Side-chain substitutions in an antibody Fv against a DUF4265 protein

The target is a DUF4265 domain-containing protein from Niveispirillum sp. SYP-B3756, possibly just one domain of it.

Target sequence: MKLMIVELAEGAPQLGREGLWVRHLVDNVYVLDNIPFYAYGIACNDEVYAEPVGSDLVFKGIRGRKGHSVYRVAFDMENLDSPNDINEFLENIKNFGCSFEGCDGRLFAIDVPLGVDVHSLYKYFQNGEDKGLWEFEEGHYGTRS

The site combines a helical face (V118, H119, Y122, K123, Q126, N127, E129, D130), strand residues (Y71, A74, E135 to E138) and loops (A9 to P13, Y40, Y141). The binder is an antibody Fv.

Starting design: VH: QVQLQESGPGLVAPSQSLSITCTVSGFSLSRKIINWVRQPPGKGLEWLGMIGPDGTPSYNSALKSRLSISKDNSKSQVFLKMNSLHTDDTARYYCARETFFIFNYWGQGTTVTVSS VL: DIVLTQSPASLSASVGETVTITCRASGNLGEILAWYQQKQGKSPQLLVYYAKYLRDGVPSRFSGSGSGTQYSLKINSLQPDDFGSYYCQHRSSDVTTFGGGTKLEIK

Predicted starting complex, target first:
Amino acid sequence: MKLMIVELAEGAPQLGREGLWVRHLVDNVYVLDNIPFYAYGIACNDEVYAEPVGSDLVFKGIRGRKGHSVYRVAFDMENLDSPNDINEFLENIKNFGCSFEGCDGRLFAIDVPLGVDVHSLYKYFQNGEDKGLWEFEEGHYGTRS
Amino acid sequence: QVQLQESGPGLVAPSQSLSITCTVSGFSLSRKIINWVRQPPGKGLEWLGMIGPDGTPSYNSALKSRLSISKDNSKSQVFLKMNSLHTDDTARYYCARETFFIFNYWGQGTTVTVSS
Amino acid sequence: DIVLTQSPASLSASVGETVTITCRASGNLGEILAWYQQKQGKSPQLLVYYAKYLRDGVPSRFSGSGSGTQYSLKINSLQPDDFGSYYCQHRSSDVTTFGGGTKLEIK
């Protein structure tokens, strides 16, 4: 497992860089092994090009896709009724067949594998946003066939 | 309550530039995709482009050389600029919020007439 | 780029009739297709997403169907409020395409 650096676009919510874990595959090709919180256009299990730049391994582009999507959910902590709201959310994410990673207790990155019922997932995310529980965003929309 | 509202010049001369502002409320502009769509009188919808959460735009390839989309998250505003106007650019211009490829919220649109 | 071809371009029908509008794609859409209704002087509004699911509040007399490169919107028992224009839409990567539209007019 190596840390790959992704340089973020100027208008990104976080300026600068994001470190993502990758596994070496062959030559300068790696496989993404965690869920991006800030980078756009890359998803879990993507095959990526990366090259050494100084002491860093730097992302250079997409080689291949595995159909995963990435979403992020940021809770509005002032609008939660109880700590159980987040636990219920995480259980629902697992039940959809997705995985997640958390940051600071309120920002979650969601991996959506190929084959997940995106209709039900969209309704779930939109309903929570309509109720003011969170905001959500698309990090990458994966190909469905 | 999600709202989008377009504001534009109304009348513009040919060869000049068009600038339209989309002001949004009820959501964080830094987290959503905003699309620009136009509709010439009596004609169909034409996608112009979009701007992603990170400020990266994408454009209709036929119009790309004349279009610029940008935004200011702190003002909750998205900007469309089109250069070298023709009378064929007369249309109603919309901004729309996209989630899961769905344009689920639209502005009311603003009419721009390109005429001498 | 994907091209969406709607047919018919215009259609006249009476209240109570059933109509079908089609959208043909130049490539497989994977059911990533939406339908919008636009009444005269109004903004477009979402009717159907993912080829077959109705937006909340849309009457059940609307239905979407299709797969691959062929999609349809069916309106049973037309009501006066249904007259207007209908558009299909697809997004491929970071590019969106609309069909040319279908104008549904009262006979």

Binder residues carry the prefix VH or VL, and unprefixed residues belong to the target. Numbering runs sequentially along each chain and follows no antibody scheme. All structures and effects described here are computed, and real binding may differ. Each variant is made from the reference, the best design so far, and its substitutions are kept only if it improves on that design.

The first variant is VH R31->Q/VL R91->Q. VH R31, in CDR-H1, lies against E135 and E137 and forms a salt bridge with E135, while VL R91, in CDR-L3, pairs with E138. The change seems to diminish predicted affinity sharply, leaving no reliable binding arrangement. Glutamine can hydrogen bond but has no charge, so this acidic strand may need at least one of the arginines.

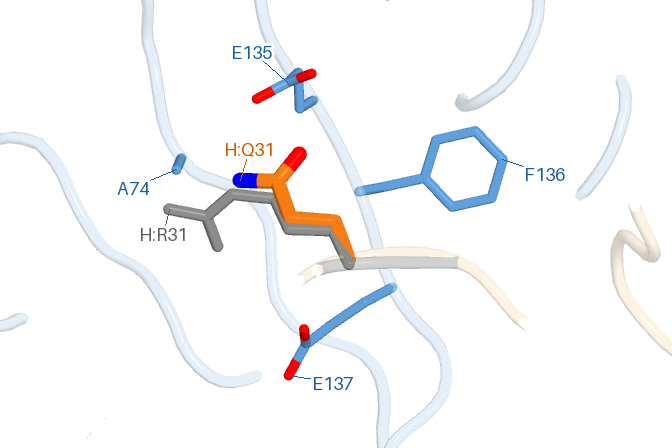
VH R31->Q, overlaid on the reference pose near A74 and E135 to E137, with the old side chain gray, the new one orange and the target blue. In every panel, a dashed line is a polar contact in that particular model; some don't hold up in repeat predictions, and the text doesn't count them.

In VH D54->W/VL Y53->L, the CDR-H2 aspartate being replaced nestles against A9, A12 and Y40, and the CDR-L2 tyrosine rests on H119. The pair is predicted to weaken binding greatly. The Fv cannot be placed with confidence. Tryptophan may be too large for the space beside the target's loops, although the two effects cannot be separated here.

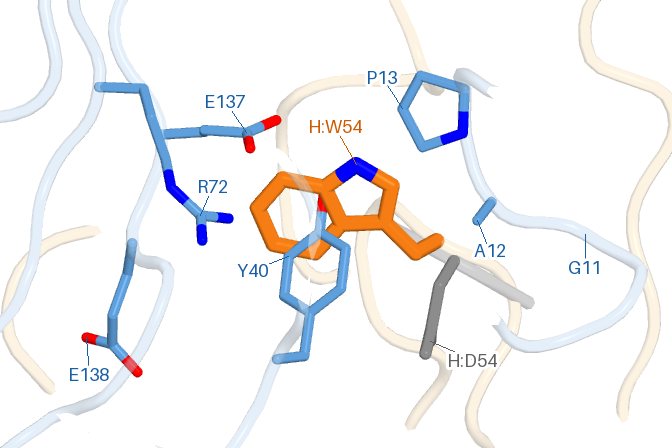
VH D54->W, overlaid on the reference pose near G11, A12, P13 and Y40.

VH S28->V/VL I32->V alters a CDR-H1 serine that hydrogen bonds to E135 and a CDR-L1 isoleucine that touches Y141. For this variant, predicted affinity stays about level. VH V28 lies against E135 without hydrogen bonding, and VL V32 meets R144 instead of Y141. Neither original contact appears essential.

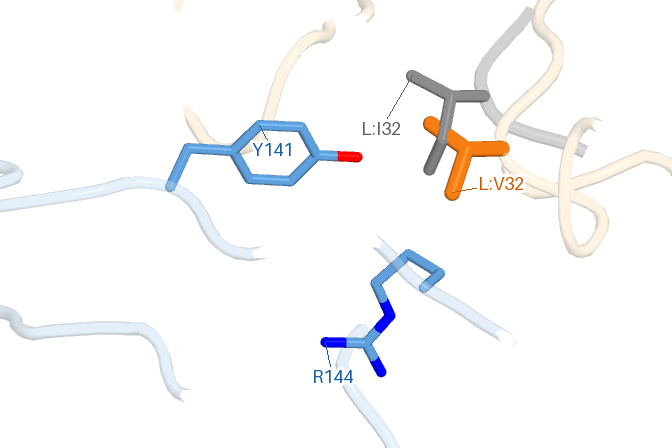
VL I32->V, with Y141 and R144.

Next comes VH R31->I/K32->R/P53->V. Beside the VH R31 bridge to E135, VH K32 pairs with E129 and hydrogen bonds to the backbone of F136, while VH P53 in CDR-H2 rests on Y40. The combination seems to cut predicted affinity severely, and no dependable complex emerges. Isoleucine removes a charge, arginine may not fit where lysine does, and valine may loosen a loop shaped by proline. Any of these could be responsible.

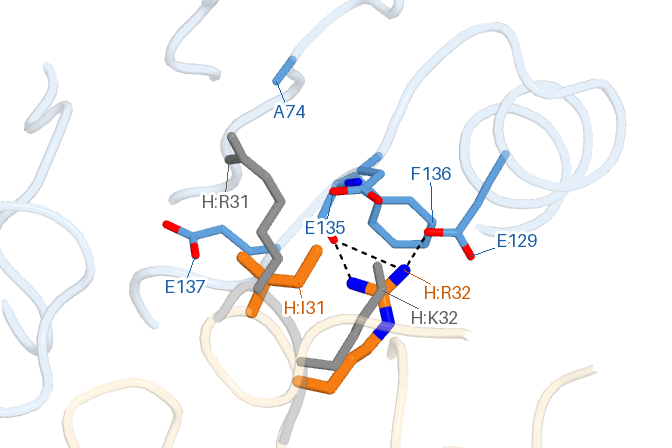
VH R31->I/K32->R, with E129, E135, F136 and E137.

VH I33->S/P53->K/D54->E changes a CDR-H1 residue that only grazes E138, together with the CDR-H2 pair lying against Y40 and, for VH D54, A9 and A12. These substitutions are expected to weaken binding markedly. The docking becomes uncertain, perhaps because long, flexible, charged side chains suit this loop surface less well than compact ones.

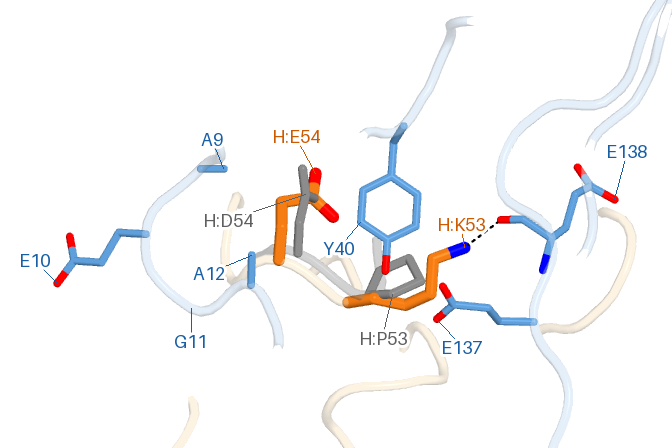
VH P53->K/D54->E, with A9 to A12 and Y40.

VH S28->K/VL R91->Q replaces the serine bonded to E135 and the arginine paired with E138. Predicted affinity falls steeply, with no well-defined pose. Since valine is tolerated at VH 28 and VL R91->Q also appears in the first variant, suspicion rests on the lost charge near E138, though lysine may contribute.

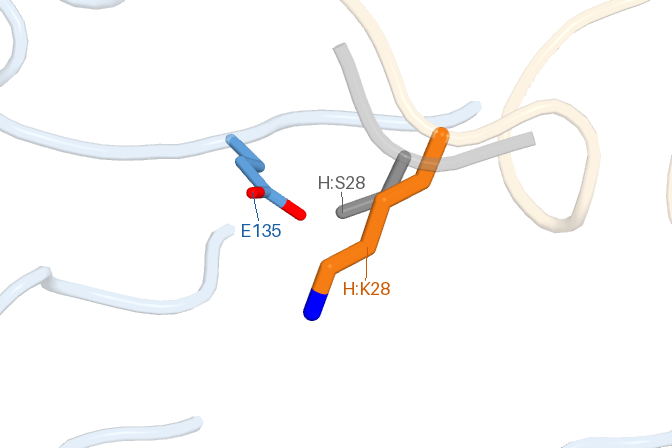
VH S28->K, with E135.

In VH R31->F/P53->Y/VL Y50->H, the original residues contact E135 and E137, Y40, and the helical V118 and H119, respectively. The set seems to diminish modelled affinity greatly. No trustworthy placement remains. The new VH rings may crowd the surface and cannot replace a salt bridge, while histidine offers V118 a less hydrophobic partner in CDR-L2.

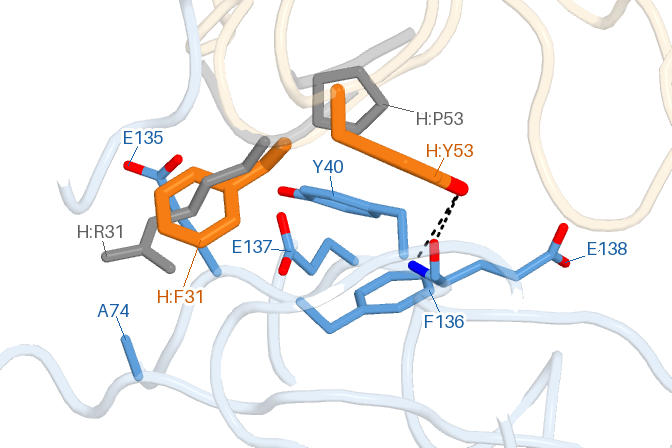
VH R31->F/P53->Y, with Y40 and E135 to E138.

VH R97->H/VL D56->W/R91->N involves three charged residues. VH R97, in CDR-H3, hydrogen bonds to Q126 and pairs with E129, VL D56 in CDR-L2 pairs with K123, and VL R91 pairs with E138. Binding is predicted to weaken drastically, and the complex loses definition. The likely cause is the removal of complementary charges from both the helix and the strand.

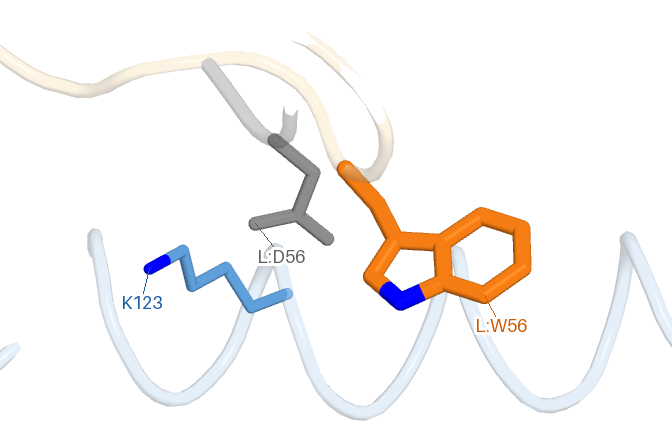
VL D56->W, with K123.

VH R97->Q/VL Y53->N exchanges the arginine serving Q126 and E129 and the tyrosine on H119 for neutral amides. For this variant, predicted affinity falls, though less dramatically. VL N53 still touches H119 and adds a hydrogen bond to it, but VH Q97 makes no lasting contact. Glutamine probably lacks both the reach and the charge to engage E129.

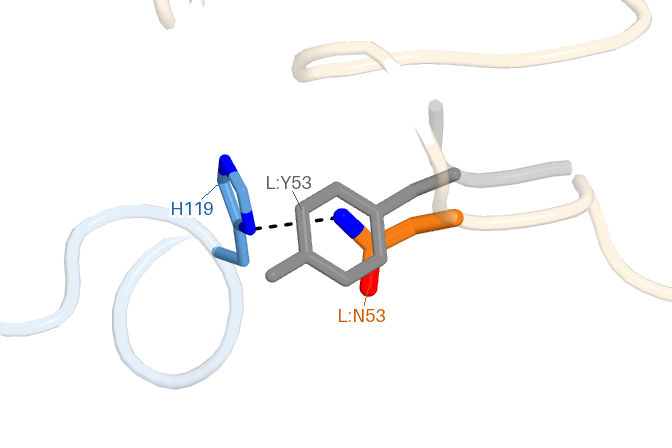
VL Y53->N, with H119.

VH T99->L/F100->H lies at the center of CDR-H3. The threonine touches Y122 and F136, and the phenylalanine sits among Y71, Y122, F125 and F136. The change seems to leave predicted affinity roughly intact. VH L99 keeps the same partners, while VH H100 hydrogen bonds to Y71, H119 and E138 and lies against V118, Y122 and Y141. Hydrogen bonds also form from VH Y105 to D130 and VL Y50 to Y141, but VH R31 loses E135 and VH D54 loses A12. The gains and losses may cancel.

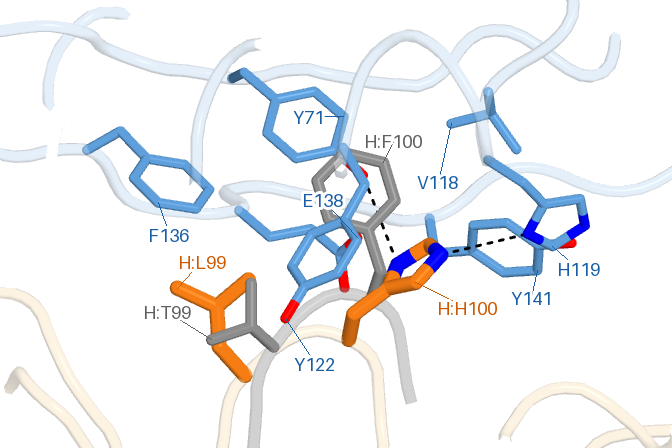
VH T99->L/F100->H, with Y71, V118, H119, Y122, F136, E138 and Y141.

VH S30->Y/R31->Y/F100->W places large rings at a CDR-H1 serine that brushes P13, Y40 and E137, at the arginine paired with E135, and at the phenylalanine in the aromatic cluster. It is predicted to weaken binding severely. No convincing pose is found, plausibly because of crowding and the lost charge.

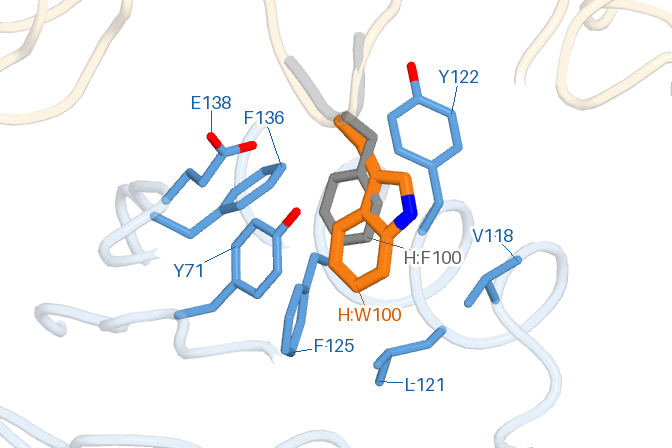
VH F100->W, with Y71, V118, Y122, F125 and F136.

In VH R97->P/Y105->K/VL Y49->N, the arginine bound to Q126 and E129 is replaced along with two tyrosines. VH Y105 in CDR-H3 skims Q126 and D130, and framework VL Y49 hydrogen bonds to H119 and lies against it and Y122. Expected affinity falls far below the reference, and the binding mode is unresolved. All three positions face the helix, and proline may also distort the base of CDR-H3.

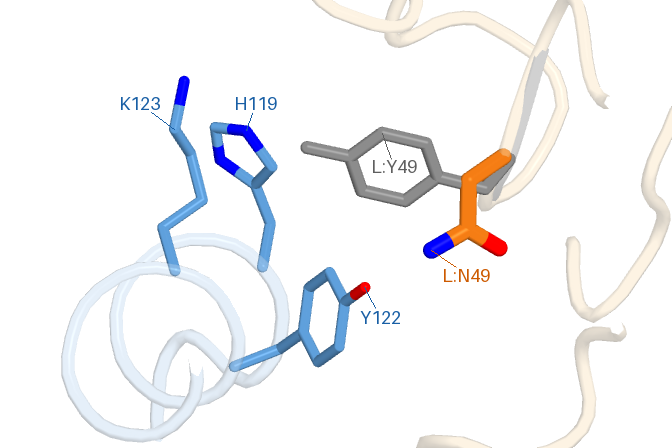
VL Y49->N, overlaid on the reference pose near H119, Y122 and K123.

VH F100->H/VL I32->E/R55->Q changes the phenylalanine in the aromatic cluster, the isoleucine on Y141 and a CDR-L2 arginine with no stable target contact. It seems to enhance predicted affinity, and it becomes the reference. VH H100 again hydrogen bonds to Y71, H119 and E138. VL E32 hydrogen bonds to Y141 and forms a salt bridge with R144, while VL Q55 stays clear of the target. VH Y105 gains a bond to D130, although VH R31 loses E135 and VL Y49 no longer packs against H119. The new polar contacts may explain the gain, but histidine's earlier appearance brought no net benefit, and no substitution can be credited alone.

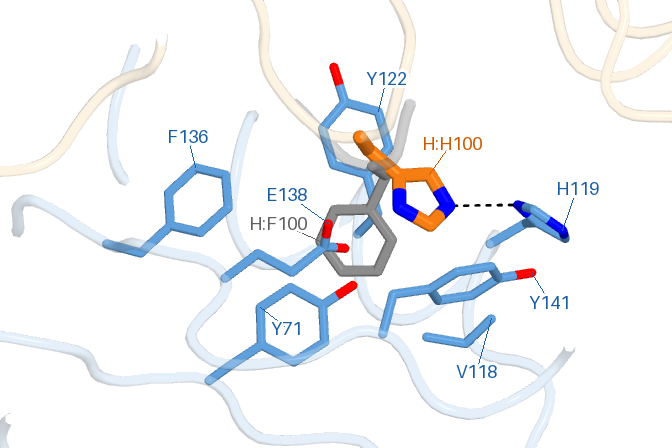
VH F100->H, with Y71, V118, H119, Y122, F136, E138 and Y141.

VL E31->D/S92->H/S93->D alters peripheral positions in CDR-L1 and CDR-L3, of which only VL S92 even brushes the target, at R144. The set is predicted to improve binding and is carried into the new reference. None of the new residues holds a persistent contact, so the contacts do not explain the result.

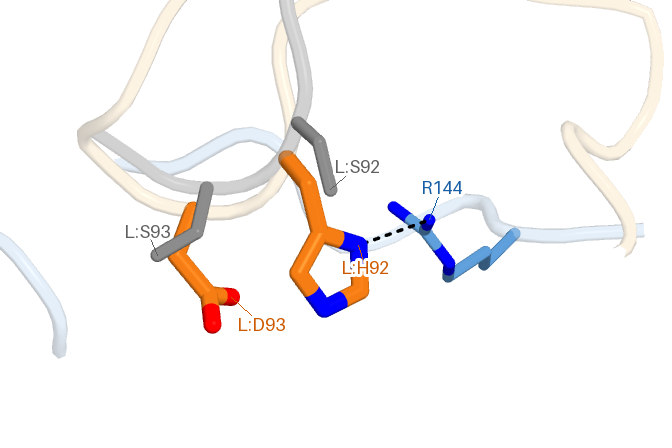
VL S92->H/S93->D, with R144.

VH T56->V/R97->G/VL D56->F replaces a CDR-H2 threonine that makes no regular contact and the residues paired with E129 and K123. For this variant, predicted affinity falls heavily, and the pose becomes unreliable. Losing both salt bridges to the helix is a likely reason, and glycine may also make CDR-H3 more flexible.

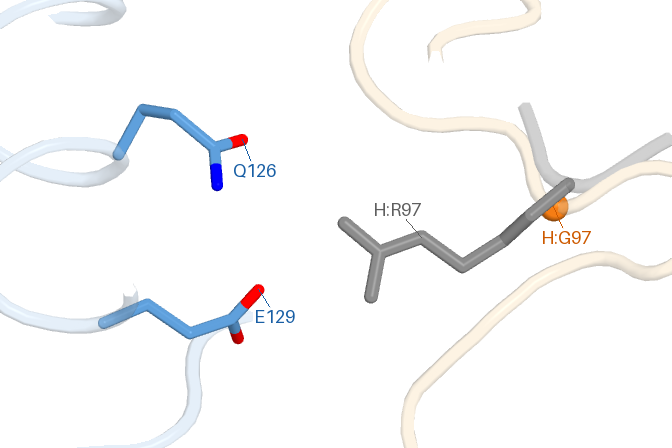
VH R97->G, with Q126 and E129.

In VL E32->Y/R91->K, the glutamate touches and hydrogen bonds to Y141, while the arginine in this reference only grazes E138. The pair seems to leave computed affinity about the same. VL Y32 lies against H119 and R144, and VL K91 makes a backbone hydrogen bond with R144. VL H90 also bonds to R144, VH S30 meets P13, and VH D54 bonds to G11 backbone to backbone. This edge appears adaptable, and lysine, unlike the amides tried at VL 91, preserves the positive charge.

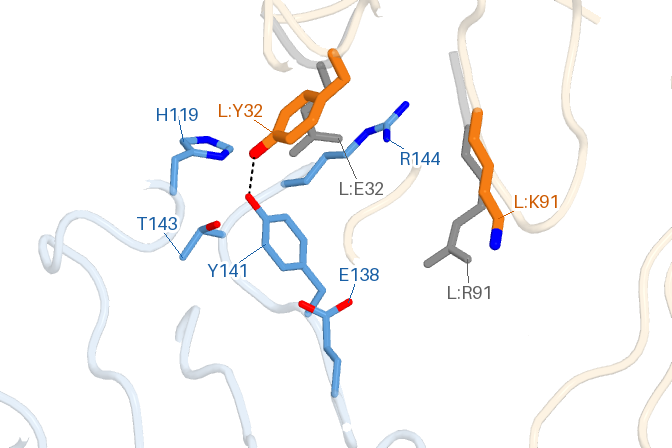
VL E32->Y/R91->K, with H119, E138, Y141, T143 and R144.

VH P57->T/VL Y53->L changes a CDR-H2 proline and a CDR-L2 tyrosine, neither of which steadily contacts the target in the current reference. It is predicted to improve binding, and both substitutions are kept. VL L53 settles against H119, while VH T57 makes no direct contact. VH D54 gains a backbone bond to G11 and VH R97 regains Q126, as VL E32 leaves Y141. Leucine may fit the helix better, or threonine may let CDR-H2 adjust. The result also points to VH D54->W as the likelier problem in the second variant, although the background differs.

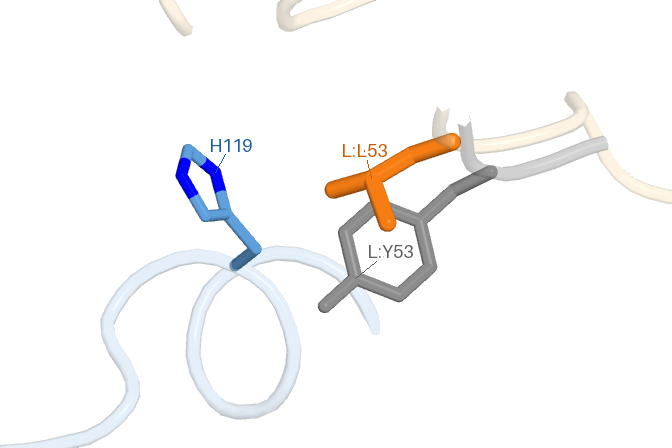
VL Y53->L, with H119.

This last variant is the best overall. It carries VH P57->T/F100->H and VL E31->D/I32->E/Y53->L/R55->Q/S92->H/S93->D, has a confidently modelled interface, and is predicted to bind far better than the starting design.

Final design: VH: QVQLQESGPGLVAPSQSLSITCTVSGFSLSRKIINWVRQPPGKGLEWLGMIGPDGTTSYNSALKSRLSISKDNSKSQVFLKMNSLHTDDTARYYCARETHFIFNYWGQGTTVTVSS VL: DIVLTQSPASLSASVGETVTITCRASGNLGDELAWYQQKQGKSPQLLVYYAKLLQDGVPSRFSGSGSGTQYSLKINSLQPDDFGSYYCQHRHDDVTTFGGGTKLEIK

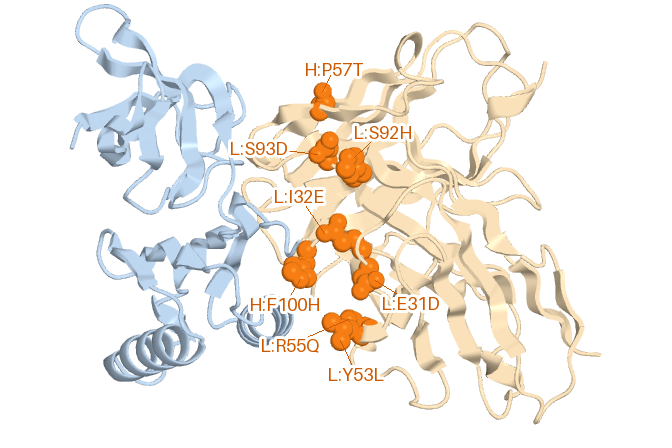
The final complex, with the target pale blue, the binder pale orange and the side chains that differ from the start as orange spheres.

The predictions favor a binder centered on CDR-H3. VH T99, F101 and I102 provide packing against Y122, F136 and Y141, and VH N104 and Y105 hydrogen bond along the helix. At VH 100 a modest ring fits, with histidine able to reach Y71, H119 and E138. VL Y50 and L53 supply aromatic and aliphatic surfaces for H119.

Around this center, the predictions favor complementary charge: VH R97 and K32 for E129, VH R31 for E135, VL D56 for K123, and a basic residue at VL 91. Compact residues at VH 30, 53 and 54 suit the loops around A12 and Y40, while VH 28 and VL 32 allow more variety. The changes to avoid are removing these charges, especially at VH 97, and adding bulk beside those loops. Because every variant combines substitutions, these preferences are inferred from groups of changes and remain uncertain for any single position.